Side-chain recognition between a nanobody and a Bradyrhizobium phage protein

The target, a phage protein from Bradyrhizobium or possibly one domain of it: MPFSVRGYYADRPQMVTKETARRAFAKAVEWHVVERFTDVTVSDGKKSYSIDEFSLAMAHQEIANTVEAAAELGPKGEGEMKFNSTTRAT

The starting binder, a nanobody (VHH): QVQLVESGGGLVQAGGSLRLSCAASGYTSGIKLVGWFRQAPGKEREGVAAMIINFDITLYADSVKGRFTISRDKGKNTVYLQMDSLKPEDTATYYCAAAYGYSGRDFPDHWGQGTQVTVSS

A model of the two together, with the target as the first chain:
């Protein structure tokens, strides 16, 4: 529930919430590209992003997740350790 | 300098299927988004389906969800639109389009010439 997608459809504001950055990004691009929404933004509750800004934040987070997962490598077959909440959001 | 060429349009009865192809050539590196749009006579062009390349995400207009599927063949620089359960209201010229970003200005950046799909009742 941490992400909100805002935009205007027929000059009326609309907002939906999504549980993940990926789903919020997908909805934002869908609104901008497939539907006729304007001024589409994504918020993580702290900051509001344009679609392009959010795509960069997601790419940065995926890099951070990969580095963290590599640091958690242990015996074969072990689950990942949970150290922080940054893997959920940008 | 990407060039997009659509094919696969035609006449089909309601309930039938078609597969559209969009072959990309020229400068294809850096394309972030590719999609299908359609326009019927006297109507505005509307989005049908899109693919976000870097995140492997597919998107659909509500009117085609469950009936249309966008896919691609990475080795051939080709994007497809599989259209099943076609209805007369799907009759339109279908365009392939591509973009190097997600900004709204000049978006999508590049368009094909279009291919006609006609669905008879």
């Amino acid at each position: 529930m941490p992400f909100s997608v805002r935009g205007y459809y027929a000059d009326r504001p609309q907002m939906v919430t999504k549980e993940t950055a990926r789903r919020a990004f997908a909805k934002a691009v869908e609104w901008h590209v497939v539907e006729r929404f304007t001024d589409v933004t994504v918020s993580d509750g702290k900051k509001s992003y344009s679609i392009d800004e959010f795509s960069l934040a997601m790419a940065h987070q995926e890099i951070a997740n990969t580095v963290e997962a590599a640091a958690e490598l242990g015996p074969k077959g072990e689950g990942e350790m949970k150290f922080n909440s940054t893997t959920r959001a940008t | 300098q990407v060039q997009l060429v659509e094919s696969g349009g035609g006449l089909v009865q309601a309930g039938g299927s078609l597969r559209l192809s969009c072959a990309a050539s020229g400068y294809t590196s850096g394309i972030k988004l590719v999609g299908w749009f359609r326009q019927a006579p006297g109507k505005e062009r509307e989005g049908v389906a899109a693919m976000i390349i870097n995140f492997d995400i597919t998107l659909y207009a509500d009117s085609v969800k469950g009936r249309f599927t966008i896919s691609r063949d990475k080795g051939k620089n080709t994007v497809y639109l599989q259209m099943d359960s076609l209805k007369p209201e799907d009759t339109a010229t279908y365009y392939c389009a591509a973009a190097y970003g997600y900004s709204g200005r000049d978006f999508p950046d590049h368009w094909g010439q279009g291919t006609q799909v006609t669905v008879s009742s």

The site is mostly helical. It comprises target R22, F25, A26, V29, E30, H32, V33 and V34, the adjoining loop residues E35 and R36, and a further helical stretch bearing I51, D52, S55, M58 and E62. Numbering runs sequentially along each chain and follows no antibody scheme.

The binder meets this surface with L33 from CDR1, with I52, F55, I57 and L59 from CDR2, and with Y102 and F107 from CDR3. In its framework, E44 forms a salt bridge with target R36, while D62 lies near the like charges of target E30 and E35. All structures and binding outcomes here are computed, and none is measured. Each variant is made from, and compared with, the current lead, initially the starting binder.

1. Y102→F removes the hydroxyl from a CDR3 tyrosine that rests against target F25, V29, I51, D52 and S55 and hydrogen-bonds to D52 through its backbone. The substitution is predicted to be neutral and is not kept. Phenylalanine preserves most of the packing and adds a backbone hydrogen bond to target H32, so the hydroxyl appears dispensable.

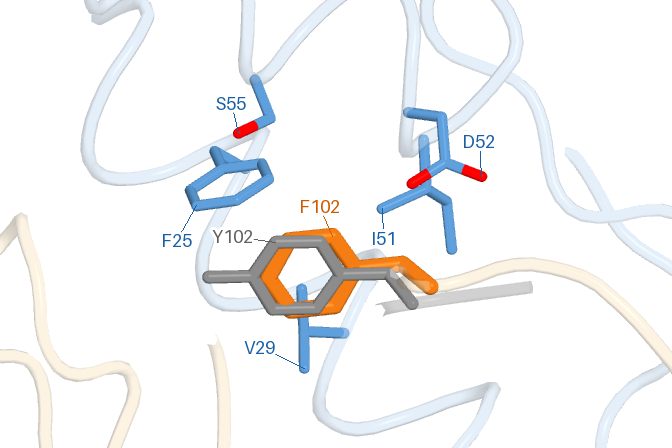
Y102→F beside target F25, V29, I51, D52 and S55, with the old side chain gray, the new one orange and target residues blue. Throughout, dashed lines are the polar contacts of just the one model drawn; the description keeps to bonds found in a majority of the models.

2. Y102→N puts a small amide in place of the ring lying on target F25, V29 and I51. The modelled interface deteriorates sharply. No reliable pose emerges, plausibly because asparagine is too short and polar to cover this hydrophobic patch.

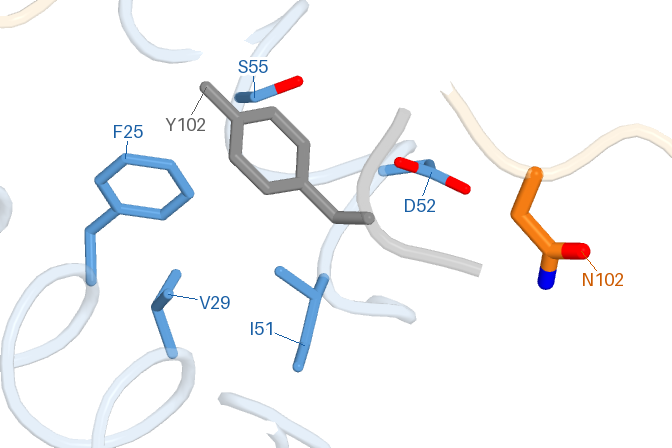
Y102→N, laid onto the current lead's pose, with target F25, V29, I51, D52 and S55.

3. L59→N replaces a CDR2 leucine that touches target A26, V29 and E30. This variant is less likely to bind, by the model. Asparagine retains only the contact with target E30. The two side chains are similar in size, which suggests that nonpolar character is what suits target A26 and V29.

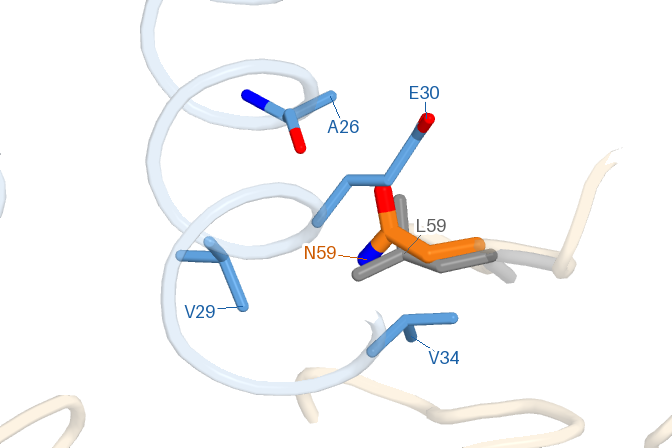
L59→N with target A26, V29, E30 and V34.

4. Y102→I exchanges the ring spanning target F25, V29, I51, D52 and S55 for a branched aliphatic group. It is predicted to diminish binding. Isoleucine still meets target V29 and I51 and makes backbone hydrogen bonds to H32 and D52, but its side chain leaves F25, D52 and S55. Hydrophobicity alone seems not to replace a broad, flat ring.

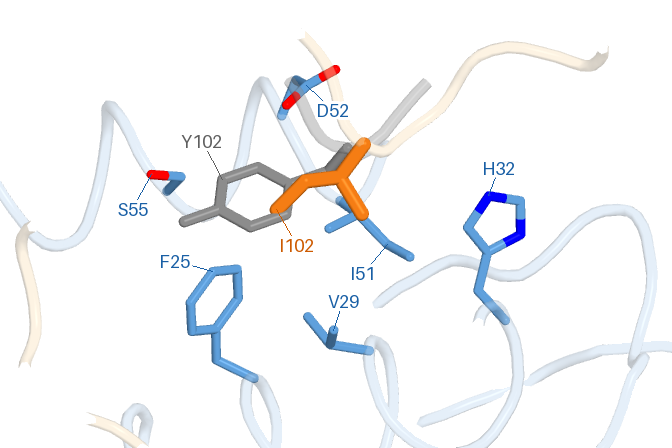
Y102→I with target F25, V29, H32, I51, D52 and S55.

5. F107→W enlarges a CDR3 ring that lies against target H32 and V33. The modelled interface is about as good as before, and phenylalanine stays. Tryptophan packs against target V33 and hydrogen-bonds to its backbone, but gives up H32. The gain and loss may cancel.

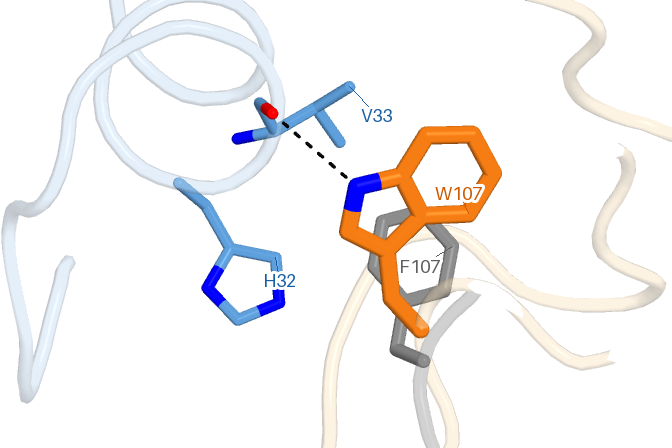
F107→W with target H32 and V33.

6. F55→T shortens a CDR2 residue whose ring contacts target F25 and M58 and whose backbone hydrogen-bonds to target R22. The effect is computed to be neutral, leaving the current lead in place. Threonine makes no persistent contact with the target, so the phenyl ring may contribute less than its contacts imply.

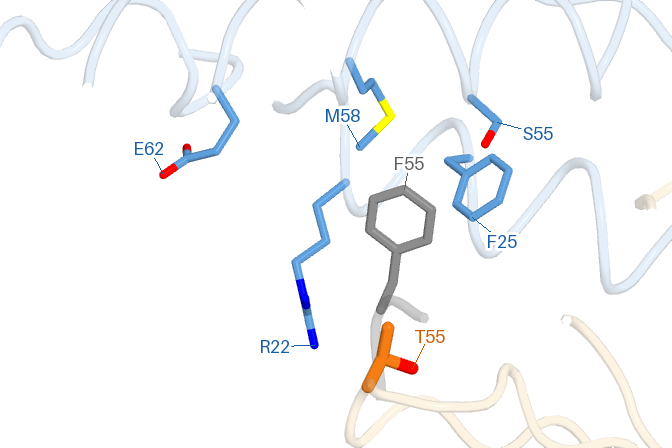
F55→T with target R22, F25, S55, M58 and E62.

7. I52→Y introduces a phenol ring where a CDR2 isoleucine sits against target F25 and V29. The substitution is predicted to be strongly deleterious. The model cannot place the binder with confidence, perhaps because the space between the partners is too tight for tyrosine.

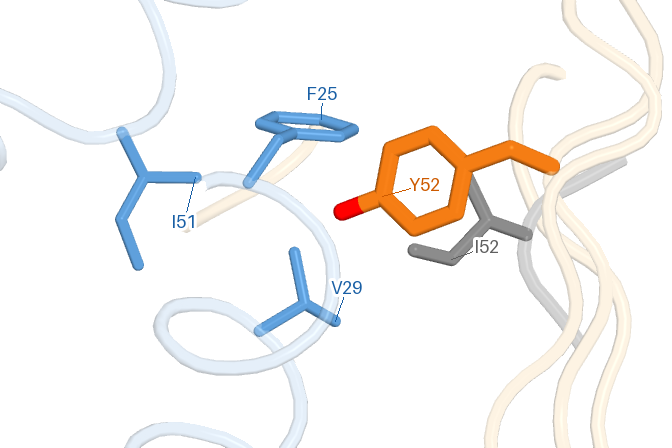
I52→Y with target F25, V29 and I51.

8. L59→Y sets an aromatic side chain where leucine meets target A26, V29 and E30. The modelled interface deteriorates. Tyrosine hydrogen-bonds to the backbone of target A26 but loses V29, the pose shifts, and the salt bridge from binder E44 to target R36 breaks. The new bond probably does not repay the cost of accommodating the ring.

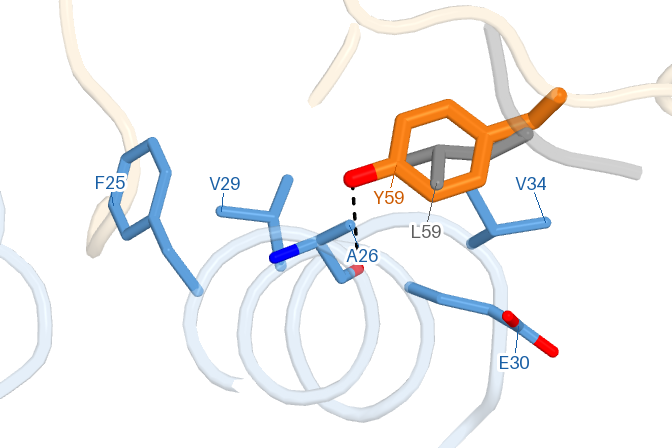
L59→Y with target F25, A26, V29, E30 and V34.

9. D56→G removes a CDR2 carboxylate from a position that only grazes target R22. Predicted binding is essentially unchanged, and the substitution is not adopted. Glycine is just as marginal a neighbor of that arginine, suggesting that the aspartate forms no important charge pair.

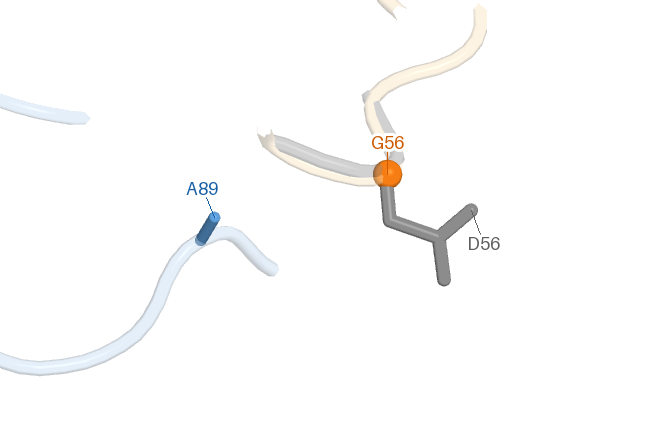
D56→G with target A89.

10. S103→K places a long, cationic side chain at a CDR3 position in faint contact with target H32 and D52. By the model, the variant is about as likely to bind as the current lead, which stands. Minor packing contacts change elsewhere, but lysine forms no salt bridge with target D52, which may be why the charge adds nothing.

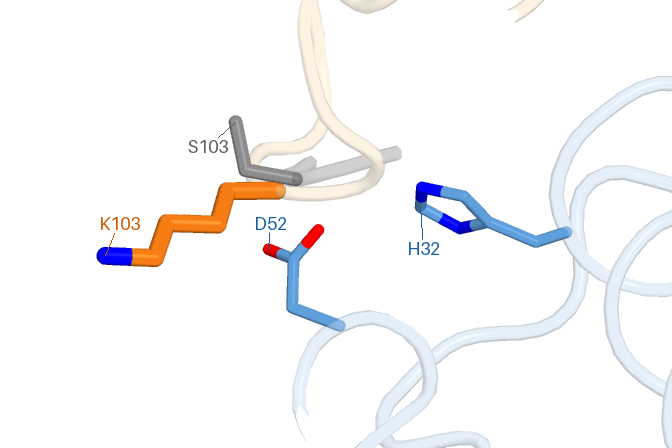
S103→K with target H32 and D52.

11. Y102→R brings a flexible, charged side chain to the place where tyrosine covers target F25, V29 and I51. This is computed to be highly unfavorable. No trustworthy pose results. Any attraction to target D52 is presumably outweighed by the cost of holding a charge against nonpolar surface.

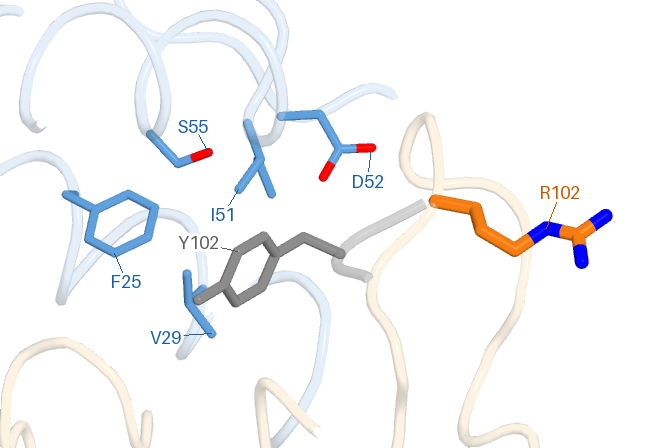
Y102→R, laid onto the current lead's pose, with target F25, V29, I51, D52 and S55.

12. D106→G deletes the side chain of a CDR3 aspartate that has no lasting contact with the target. The modelled interface improves, and this variant becomes the current lead. Glycine makes no lasting contact either, so direct interactions do not explain the gain. Removing the charge or freeing the backbone might help CDR3 settle.

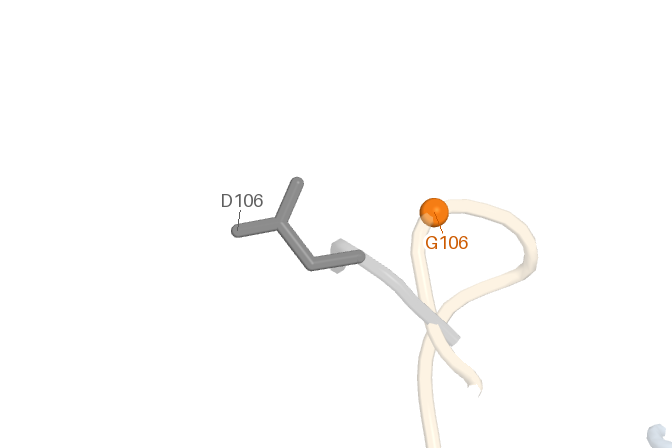
D106→G, with no target residue near enough to be drawn.

13. A99→S, made with G106 in place, adds a hydroxyl to a CDR3 alanine that does not steadily engage the target. It is predicted to be deleterious. Serine likewise stays off the target, and the contacts offer no explanation. An effect on the loop's own packing is possible.

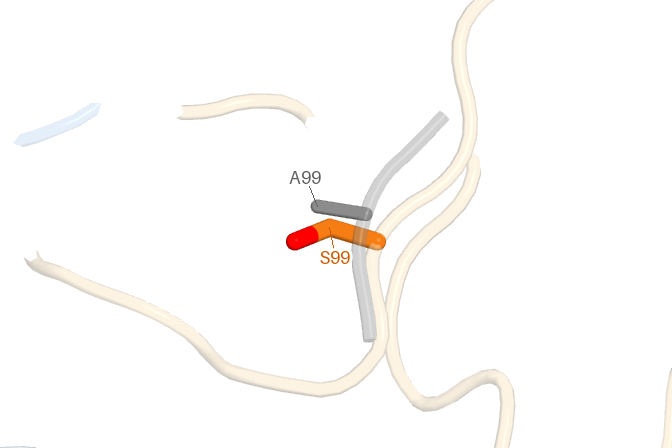
A99→S, with no target residue near enough to be drawn.

14. Y102→R recurs in the G106 background, where tyrosine lies on target F25, V29, I51, D52 and S55 and makes backbone hydrogen bonds to H32 and D52. The variant is far less likely to bind, by the model. Again there is no dependable pose, so the apparent mismatch holds with either residue at binder position 106.

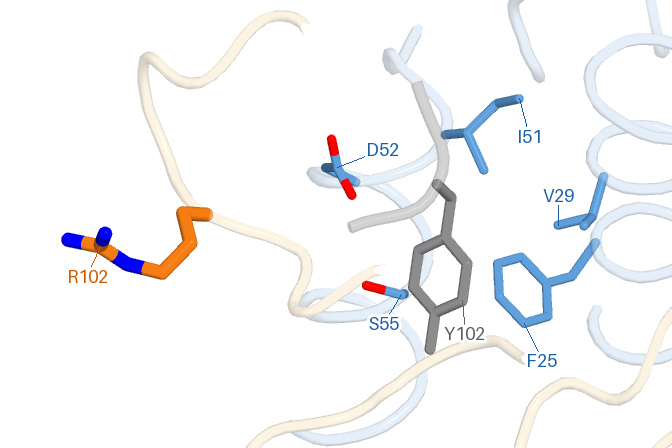
Y102→R, laid onto the current lead's pose, with target F25, V29, I51, D52 and S55.

15. Y102→Q offers target F25, V29 and I51 an uncharged amide, longer than asparagine, instead of the tyrosine ring. Predicted binding falls steeply, and the binder's placement becomes uncertain. Taken with asparagine and arginine, this suggests that a polar side chain lacking an aromatic ring suits the patch poorly, whatever its length.

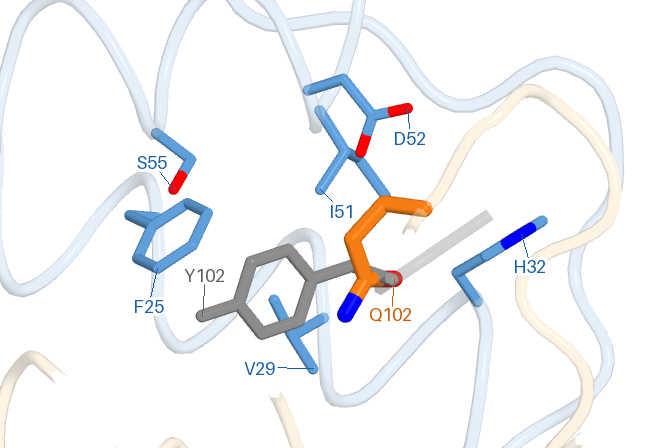
Y102→Q with target F25, V29, H32, I51, D52 and S55.

16. L33→D converts the CDR1 leucine touching target V33 into an acid. The change is computed to be very unfavorable. Aspartate only brushes target V29 and V33. Binder K32 gains a salt bridge to target D52, but binder S103 loses its hydrogen bond to that residue, and binder Y102 trades target F25 and S55 for H32 and V33. A charge beside the valines appears to disturb the neighboring packing too.

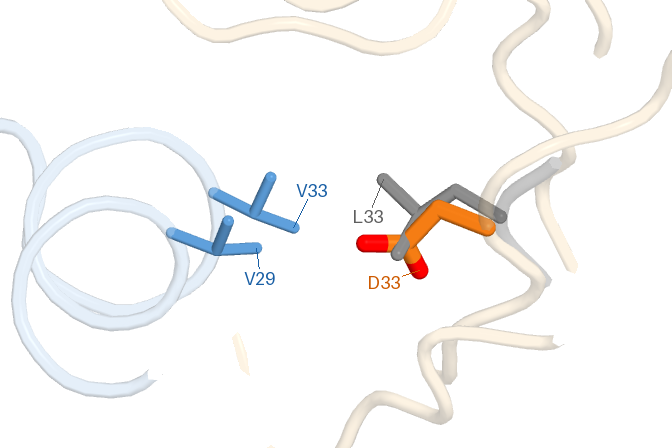
L33→D with target V29 and V33.

17. F55→Y adds a hydroxyl to the CDR2 ring that now contacts target F25, S55 and M58, with a backbone hydrogen bond to target R22. The substitution is predicted to boost binding and joins G106 in the current lead. Tyrosine keeps target F25 and M58, packs against R22 and E62, and hydrogen-bonds to E62. Binder S103 also gains a backbone hydrogen bond to target D52. The hydroxyl probably anchors a ring that otherwise contributes little, which would fit the neutral result with threonine.

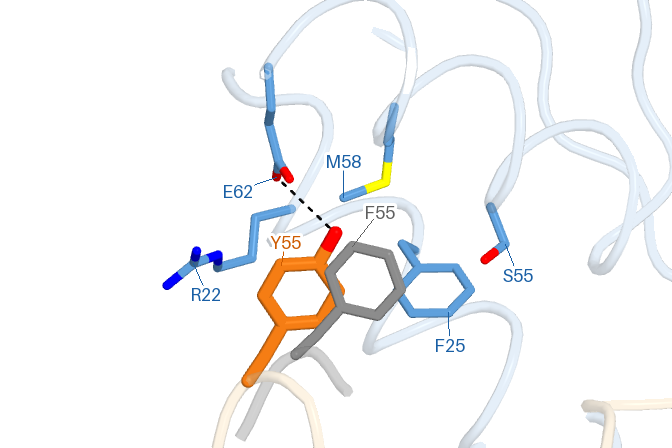
F55→Y with target R22, F25, S55, M58 and E62.

18. Y102→L substitutes an aliphatic side chain for the ring resting on target F25, V29, I51 and S55. The modelled interface deteriorates greatly. Leucine holds target F25 and I51 and the backbone bond to D52, but loses V29 and S55, while binder Y55 parts from target R22 and E62. The ring at 102 may therefore help to position CDR2 as well.

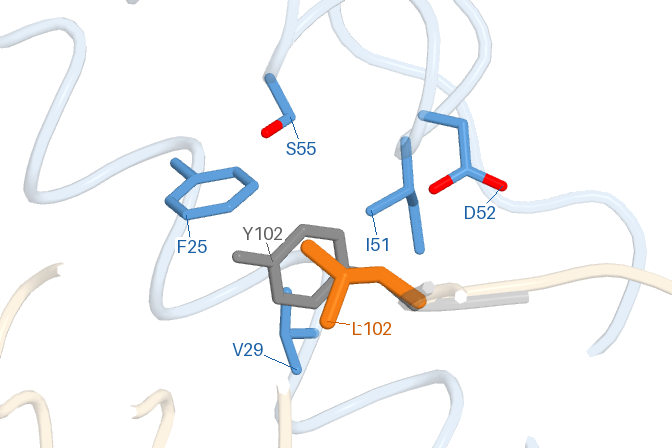
Y102→L with target F25, V29, I51, D52 and S55.

19. Y55→S keeps a hydroxyl but removes the ring from the residue that contacts target R22, F25 and M58 and hydrogen-bonds to E62. This is predicted to diminish binding. Serine merely skims target R22, and binder I57 loses its contact with that arginine. The hydroxyl seems useful only on a side chain long enough to reach target E62.

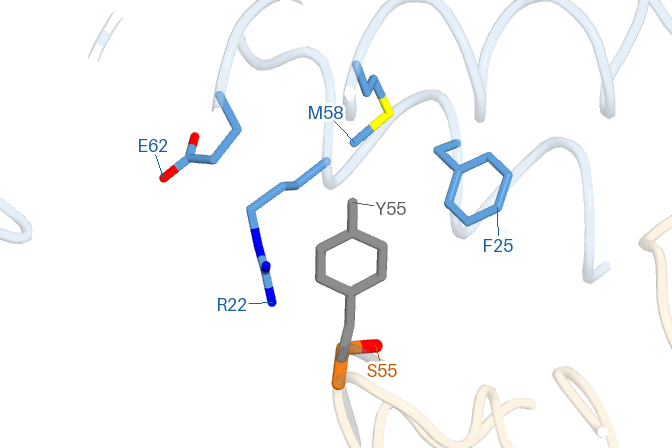
Y55→S with target R22, F25, M58 and E62.

The best design is variant 17, which carries D106→G and F55→Y. By the model it is far more likely to bind than the starting nanobody, and its interface is predicted with confidence.

Its sequence: QVQLVESGGGLVQAGGSLRLSCAASGYTSGIKLVGWFRQAPGKEREGVAAMIINYDITLYADSVKGRFTISRDKGKNTVYLQMDSLKPEDTATYYCAAAYGYSGRGFPDHWGQGTQVTVSS

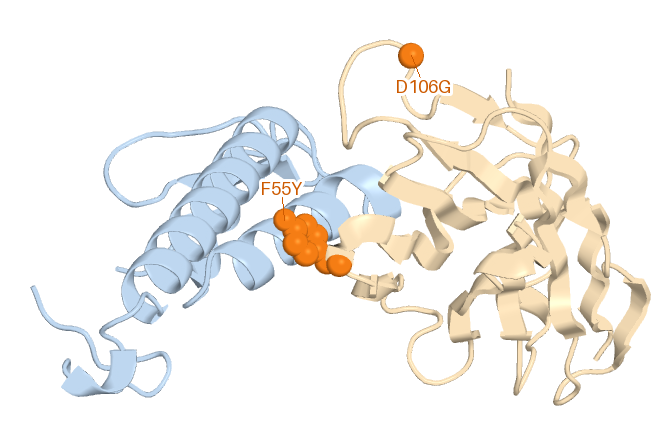
The whole final complex, with the target pale blue, the binder pale orange and the substituted positions, F55→Y and D106→G, as orange spheres.

The predictions favor a binder that covers the hydrophobic surface around target F25, V29 and I51 with closely fitted side chains. Binder position 102 calls for an aromatic ring, either tyrosine or phenylalanine. Around it, the model prefers the aliphatic residues already present: binder I52 on target F25 and V29, binder L59 on target A26 and V29, and binder L33 on target V33. Tyrosine is favored at binder position 55, where it combines packing with a hydrogen bond to target E62. Away from direct contact, glycine is preferred to aspartate at binder position 106, and alanine to serine at 99. Binder positions 56, 103 and 107 each tolerate the one alternative tried, without gain.

The predictions disfavor aliphatic, amide or arginine side chains at binder position 102, a bulky ring at 52 or 59, an amide at 59 and an acid at 33. In these models a new hydrogen bond or salt bridge does not make up for disturbed hydrophobic packing.